# Fitting a nanobody to starch synthase

How does a binder cover a surface where greasy side chains sit among charged and polar ones? This site on a starch synthase from the Bacteroidota/Chlorobiota group poses that problem: burying hydrocarbon pays, but polar groups that lose their water need new partners. All structures and binding effects described here come from calculation rather than experiment.

Target sequence: MRVLFVAGEVAPFSETTPTSQVLRTLPEALQEHKEVEPRILMPRYGVVSERRNRLHEVIRLSGAEIEAGSAKDTLKVKVASIPGIRLQVYFMDSVHFFKRKGLHADRRTGADFADNPARALFFARAAFSTVENLGWRPDVVHAAGWISAFVPHVLHMELGENELFAGVRTVFTPDGPDGYVHEVTEAEVQELGLPADMAGQTMRQIGLSTANAAAYATPDAPADGEPDGPQLGDDPEALADIAAELYASLDPALAA

Starting nanobody: EVQLVESGGGLVQPGGSLTLSCAASGFTISTYLMAWYRQAPGKKRELVAFILPFGGPDYMDSVKGRFTISRDNAKNSVYLQMNSLRAEDTAVYYCAADESGRSKISWGQGTLVTVSS

Folding the sequences together gives this model.
Amino acid sequence: MRVLFVAGEVAPFSETTPTSQVLRTLPEALQEHKEVEPRILMPRYGVVSERRNRLHEVIRLSGAEIEAGSAKDTLKVKVASIPGIRLQVYFMDSVHFFKRKGLHADRRTGADFADNPARALFFARAAFSTVENLGWRPDVVHAAGWISAFVPHVLHMELGENELFAGVRTVFTPDGPDGYVHEVTEAEVQELGLPADMAGQTMRQIGLSTANAAAYATPDAPADGEPDGPQLGDDPEALADIAAELYASLDPALAA
Amino acid sequence: EVQLVESGGGLVQPGGSLTLSCAASGFTISTYLMAWYRQAPGKKRELVAFILPFGGPDYMDSVKGRFTISRDNAKNSVYLQMNSLRAEDTAVYYCAADESGRSKISWGQGTLVTVSS
Repeated sequence: MRVLFVAGEVAPFSETTPTSQVLRTLPEALQEHKEVEPRILMPRYGVVSERRNRLHEVIRLSGAEIEAGSAKDTLKVKVASIPGIRLQVYFMDSVHFFKRKGLHADRRTGADFADNPARALFFARAAFSTVENLGWRPDVVHAAGWISAFVPHVLHMELGENELFAGVRTVFTPDGPDGYVHEVTEAEVQELGLPADMAGQTMRQIGLSTANAAAYATPDAPADGEPDGPQLGDDPEALADIAAELYASLDPALAA
Repeated sequence: EVQLVESGGGLVQPGGSLTLSCAASGFTISTYLMAWYRQAPGKKRELVAFILPFGGPDYMDSVKGRFTISRDNAKNSVYLQMNSLRAEDTAVYYCAADESGRSKISWGQGTLVTVSS
């Protein structure tokens, strides 16, 4: 089974949310305890030092022009190992969208970046462009965090005719109750070419409502009206069991 | 001067095996991403496999399970074990080195692999 993790944060590279710890632990646990081949993508935020984290550009995977609304930029793909384990993270690098002093907010002013929905759309499109260039078909895409909230939509609605991604299932894990909250506006929907019914929804709501299933990083839990889903804690073997069972439930053929 | 010298190319039958070697001089590979690329006639140069300095390897899907990249920091060398070779693997194979923090690739001169009956 092939699982693509599309994450806003992966420890130790970026670790302001509980999902960052889950994304450090779960892919390794699946590779060790299950017949799962993980791949991990995250944004290269400007605060993620290339030298300190030993990022290396994979030039063959770089150079795609990715649009989000009226803005576009050239994607650079960079890779580093997670310290102490045999897994890599592929970084979606963009000067326009990600080379900033902050994750969702300017570190100096504390103000949220006005184009965060555009940055999320860019990230989702960049992730699938990268995987397509690798020729690597995921069976499951597990998106985590606010910046990954458009990943299920892009896969199901924009890439529905793409043979490589036919039959791919999605899971969404939100950042939790203390995470970044943004309600998408009607203007943002129109600028980004998103479905009109996304207007008035938060990034959390969009990710949960467009994915095939949900999973929650402890201590997060589904609110009233949100889909049920398992808890993802900190025990590696239990994480692997819970996630593997969830992925198998999405397609009975994947359970074999 | 940075030099990468490939060797081990040749003519092999389909289903056969070859081991390519890349000897580095003028720098130490221990902190570099090391990679193999290939270029078939009339095609663009494509990534085959890479290996991180302190991490595991990764592969293009077309060679996964058939090819194995490895490094030997003590010999300052990188290897590509190629098994179950196919006609489509016919290409010039290039060793490459990439230094962290800057997009600067050093290339070897290449070694020809021909898979033919």

Residues are numbered sequentially along each chain, without an antibody numbering scheme. Each round is compared with the parent, the best design so far.

## Round 1

Q: What does P53H/G101P do to the binder's CDR2 and CDR3 loops?

A: The pair is predicted to be damaging, so the parent stays. Pro53 rests against target His56, and Gly101 makes a backbone hydrogen bond with target Leu55. Proline restricts the backbone and lacks an amide hydrogen, which may matter, but the variant has no reliable pose to inspect.

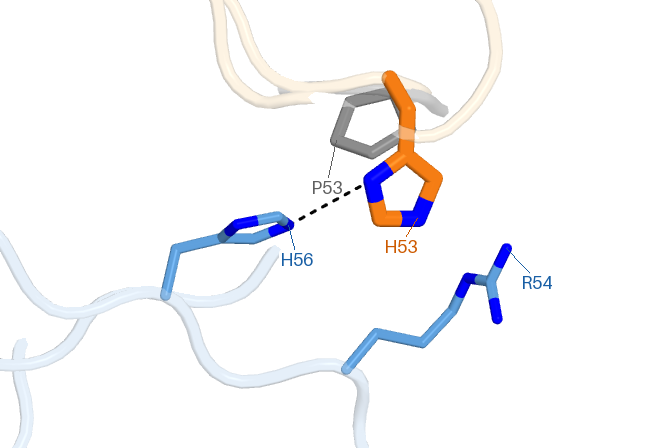
P53H beside target Arg54 and His56, with the old side chain gray, the new one orange and target residues blue. These views use one predicted model apiece and draw its polar contacts as dashes; the text counts only contacts that most of the models share.

## Round 2

Q: What about adding acids with T31D/G101D?

A: This too is predicted to be damaging. In the parent, Thr31 of CDR1 only grazes target His56. Losing Gly101 again hints that its flexibility helps this parent, but neither round isolates it, and this variant's placement is uncertain.

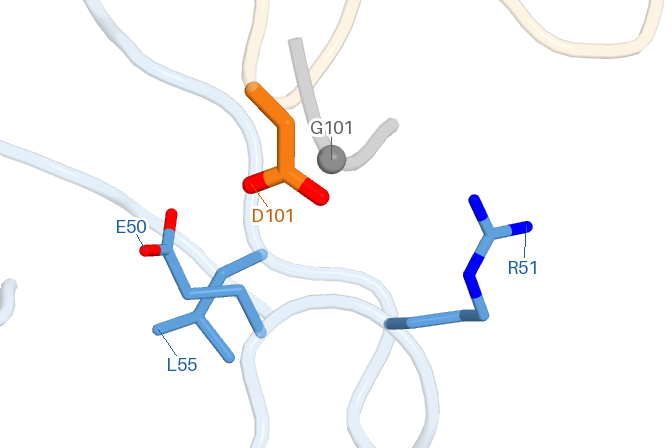
G101D with target Glu50, Arg51 and Leu55.

## Round 3

Q: How does G55Y/S103K fare?

A: The prediction is that it is damaging. The parent's Gly55 lies at the edge of target Ser81, while Ser103 hydrogen-bonds to target Glu57. Both replacements need more room, though without a dependable pose, crowding is only a guess.

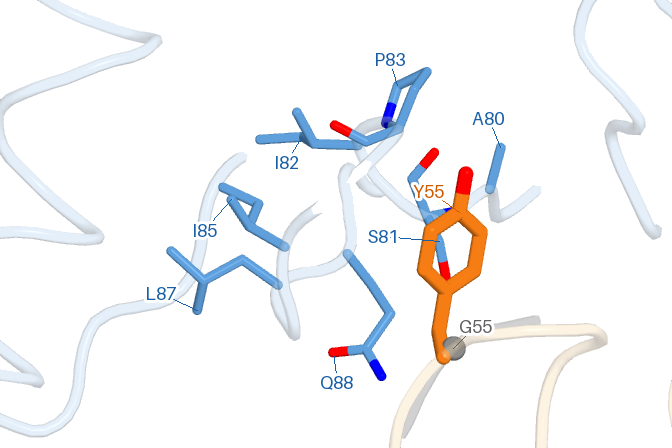
G55Y laid onto the parent's pose, near target Ala80, Ser81, Pro83 and Gln88.

## Round 4

Q: And G55D by itself?

A: It is predicted to be damaging, and the starting design remains the parent. The variant cannot be placed with confidence. Since Gly55 hardly meets the target, its value may lie in its smallness or in the turn it allows CDR2.

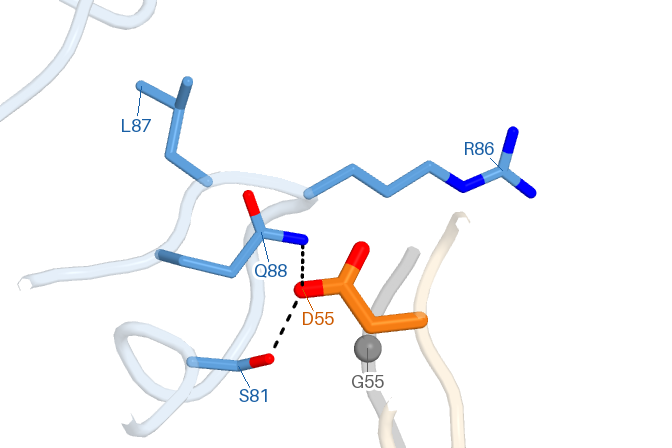
G55D with target Ser81, Arg86, Leu87 and Gln88.

## Round 5

Q: What happens when F54D trades a ring for an acid in CDR2?

A: The change is predicted to be strongly advantageous and gives the new parent. Phe54 lay against target Arg54, whereas Asp54 hydrogen-bonds to target Ser81. Binder Phe50 now reaches target Val58, and binder Asp98 engages target Ile59, including its backbone. Binder Leu52 and Gly56 give up contacts around target Ser81 and Gln88. A small polar group may suit this edge and let the remaining interface settle better.

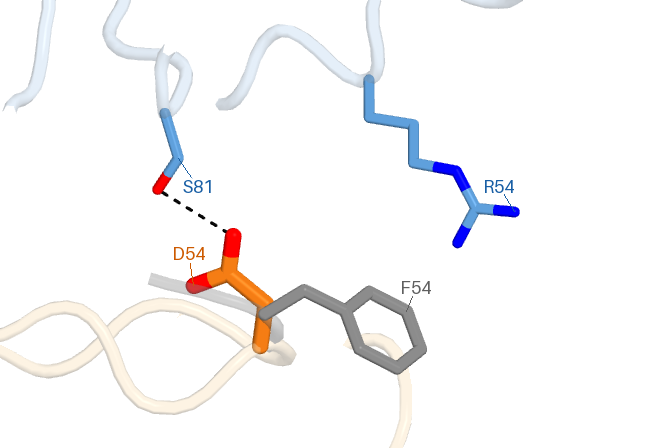
F54D with target Arg54 and Ser81.

## Round 6

Q: Where does L33N/S103A lead?

A: It is predicted to be severely damaging and is dropped. Leu33 in CDR1 leans on target His56, and Ser103 in this parent hydrogen-bonds to target Glu57 and Lys76. No trustworthy pose emerges, and the loss of hydrophobic surface, the hydroxyl or both could be responsible.

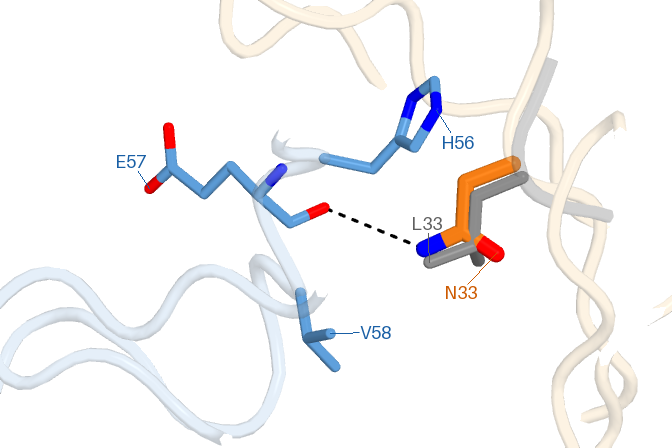
L33N with target His56, Glu57 and Val58.

## Round 7

Q: What should we expect from D58W/S103D?

A: This pair is also predicted to be severely damaging. Binder Asp58 forms a salt bridge with target Arg39 and a hydrogen bond with target Tyr90. Tryptophan cannot keep that bridge, and Asp103 might repel target Glu57. Both explanations are inferences, as the variant's pose is unresolved.

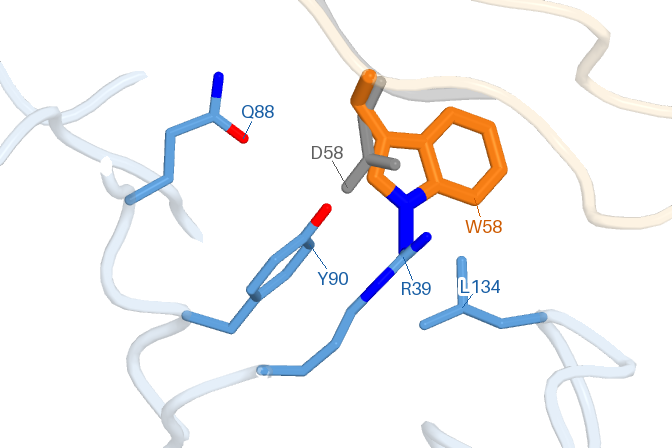
D58W with target Arg39, Gln88, Tyr90 and Leu134.

## Round 8

Q: Suppose D54H/S100Y brings in two rings?

A: The result is predicted to be highly damaging. His54 hydrogen-bonds to target Arg54 instead of Ser81, and Tyr100 lies against target Arg54 and His56, where serine made little contact. Despite other gains, binder Asp98 loses its hold on target Ile59. The new contacts may be worth less than those displaced.

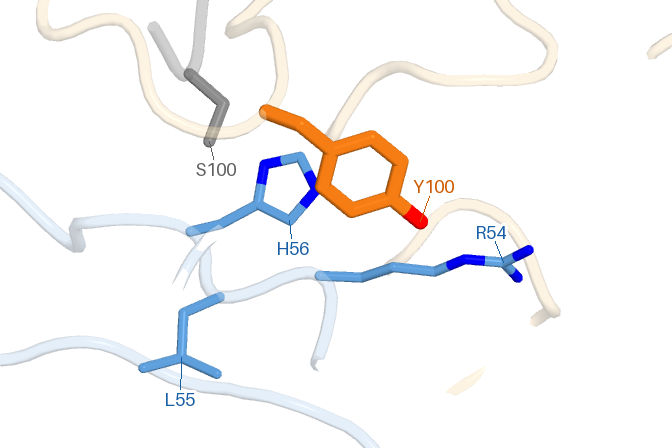
S100Y with target Arg54, Leu55 and His56, the old binder laid onto the new pose.

## Round 9

Q: How does L52S/I105Y compare with the parent?

A: It is predicted to be very damaging. Leu52 covered target His56 and Ala80, while Ser52 bonds to target Ser81. Tyr105 keeps isoleucine's contact with target Ile59 and adds a bond to the target's Glu57 backbone. The pose shifts: binder Asp54 leaves Ser81 for a salt bridge with target Arg54, and binder Asp98 releases Ile59. That rearrangement may outweigh the added bonds.

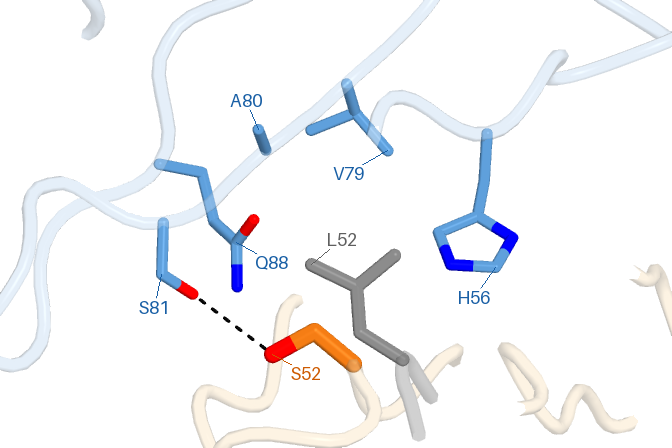
L52S with target His56, Val79, Ala80, Ser81 and Gln88.

## Round 10

Q: What does P57A do in CDR2?

A: On this parent it is predicted to be damaging, and it is not kept. Either residue merely brushes target Gln88. The backbone of binder Arg45 gains a bond to target Arg60, but binder Asp98 again parts from target Ile59, suggesting an indirect effect on how the nanobody sits.

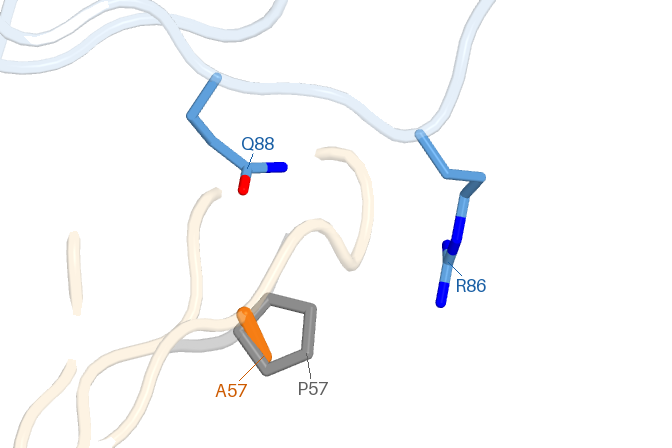
P57A with target Arg86 and Gln88.

## Round 11

Q: What follows from D58E/G101K?

A: Together they are predicted to be advantageous, and both carry forward. Glu58 preserves the salt bridge to target Arg39 and the hydrogen bond to target Tyr90, while its longer chain settles against Tyr90 and target Gln88. Position 101 has no lasting target contact before or after. The added packing is a plausible cause, though Lys101 may contribute.

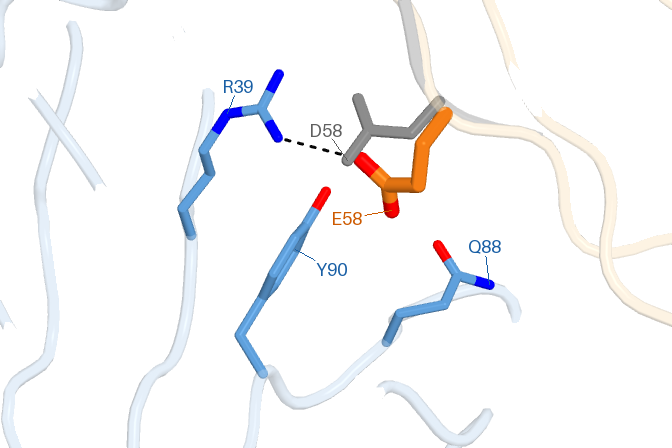
D58E with target Arg39, Gln88 and Tyr90.

## Round 12

Q: What is the effect of E58D/D98N?

A: It is predicted to be damaging, so the parent stands. Asp58 retains the polar contacts but loses glutamate's packing. Asn98 still touches target Ile59, yet its hydrogen bond moves from that residue's backbone to the backbone of target Glu57. Binder Ser100 and Ser103 also gain bonds to Glu57, apparently without making up the difference. Either change could carry the cost.

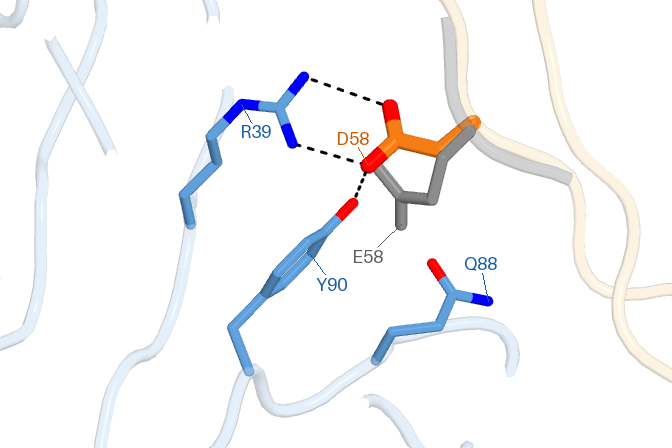
E58D with target Arg39, Gln88 and Tyr90.

## Round 13

Q: How does I29F/P57A turn out?

A: The combination is predicted to be advantageous and becomes the parent. The contacts do not explain why: position 29 in CDR1 makes no persistent contact, and position 57 still just skims target Gln88. P57A alone was unfavorable earlier, but the parent has since changed, so Phe29 cannot take sole credit.

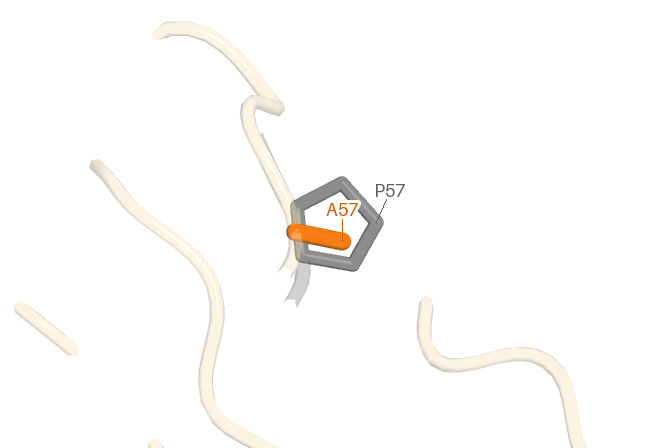
P57A, with no target residue near enough to be drawn.

## Round 14

Q: Does shortening a CDR3 acid with E99D matter?

A: The change is predicted to be tolerated, leaving things about level, and the parent keeps Glu99. Both acids make only glancing contact with target Ile59, so their length probably matters little.

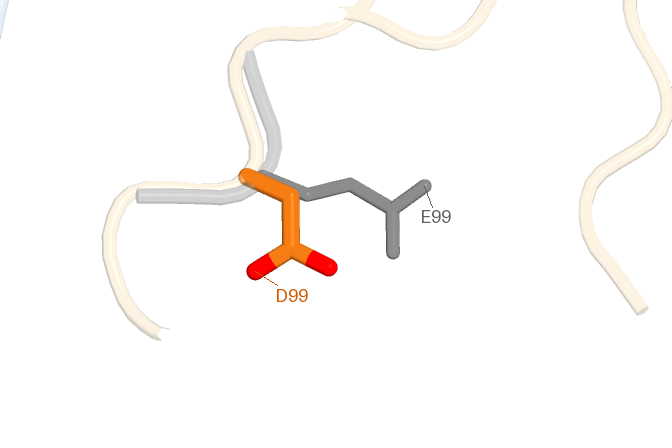
E99D, with no target residue within drawing range.

## Round 15

Q: What if E58Q removes a charge?

A: It is predicted to be tolerated, with essentially no difference, and Glu58 stays. Gln58 gives up the salt bridge to target Arg39 but hydrogen-bonds to target Gln88 and Tyr90 and still rests on the tyrosine. Reach and hydrogen bonding seem able to stand in for charge.

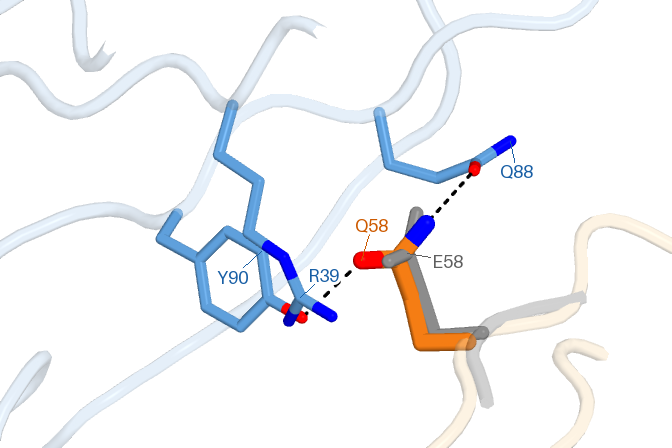
E58Q with target Arg39, Gln88 and Tyr90.

## Round 16

Q: What comes of enlarging a CDR3 hydrophobe with I105W?

A: It is predicted to be severely damaging, and Ile105 is retained. Isoleucine nestles against target Ile59, whereas tryptophan finds no stable target contact. The large, flat ring probably fits poorly where a compact, branched chain sits.

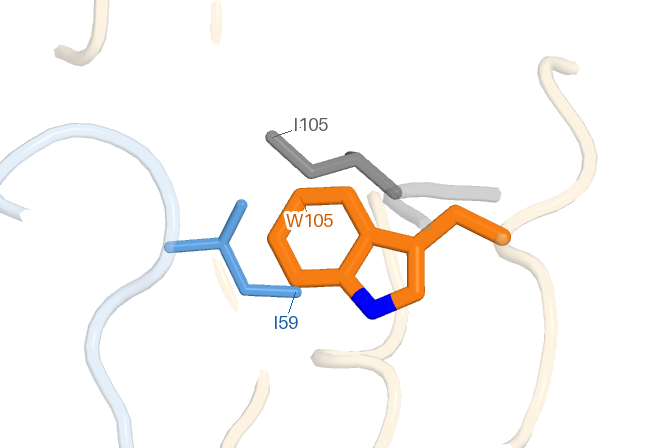
I105W with target Ile59.

## What this target wants

The best design overall is the parent from round 13, carrying I29F/F54D/P57A/D58E/G101K. It is predicted to bind far better than the start, and its interface is modelled with confidence.

Final sequence: EVQLVESGGGLVQPGGSLTLSCAASGFTFSTYLMAWYRQAPGKKRELVAFILPDGGAEYMDSVKGRFTISRDNAKNSVYLQMNSLRAEDTAVYYCAADESKRSKISWGQGTLVTVSS

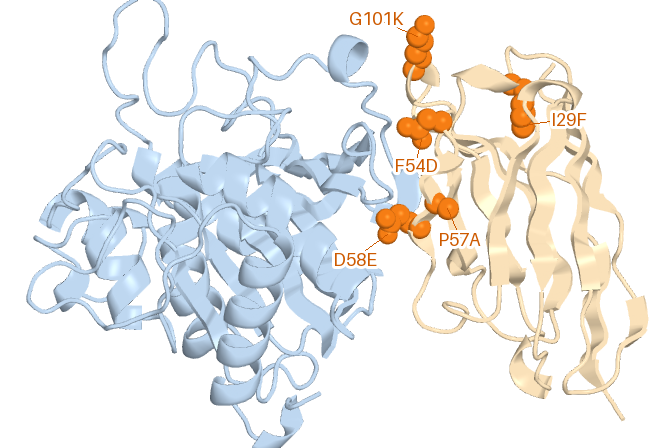
The whole final complex, with the target pale blue, the binder pale orange and side chains that differ from the start as orange spheres.

The predictions favor a hydrophobic center. Binder Leu33, Leu52 and Pro53 gather around target His56, Phe50 covers target Val58, Val79 and Tyr90, and Ile105 meets target Ile59. The framework, never varied here, extends the interface: Tyr37 and Leu47 touch target Arg60, Met60 touches target Leu134, and Asp61 and Lys64 form salt bridges with target Arg2 and Glu37 respectively.

Around that center, they favor polar side chains of suitable reach: a short acid at binder position 54 for target Ser81, glutamate or glutamine at 58 for target Tyr90, and Asp98 bonded to the target's Ile59 backbone, a link missing from several poorer variants.

The predictions argue against phenylalanine at binder position 54, aspartate in place of Gly55 and tryptophan at 105. Less certainly, because those changes came in pairs, they disfavor polar replacements for Leu33 or Leu52 and a bulky ring at 58. Any new contact has to be weighed against the ones it displaces.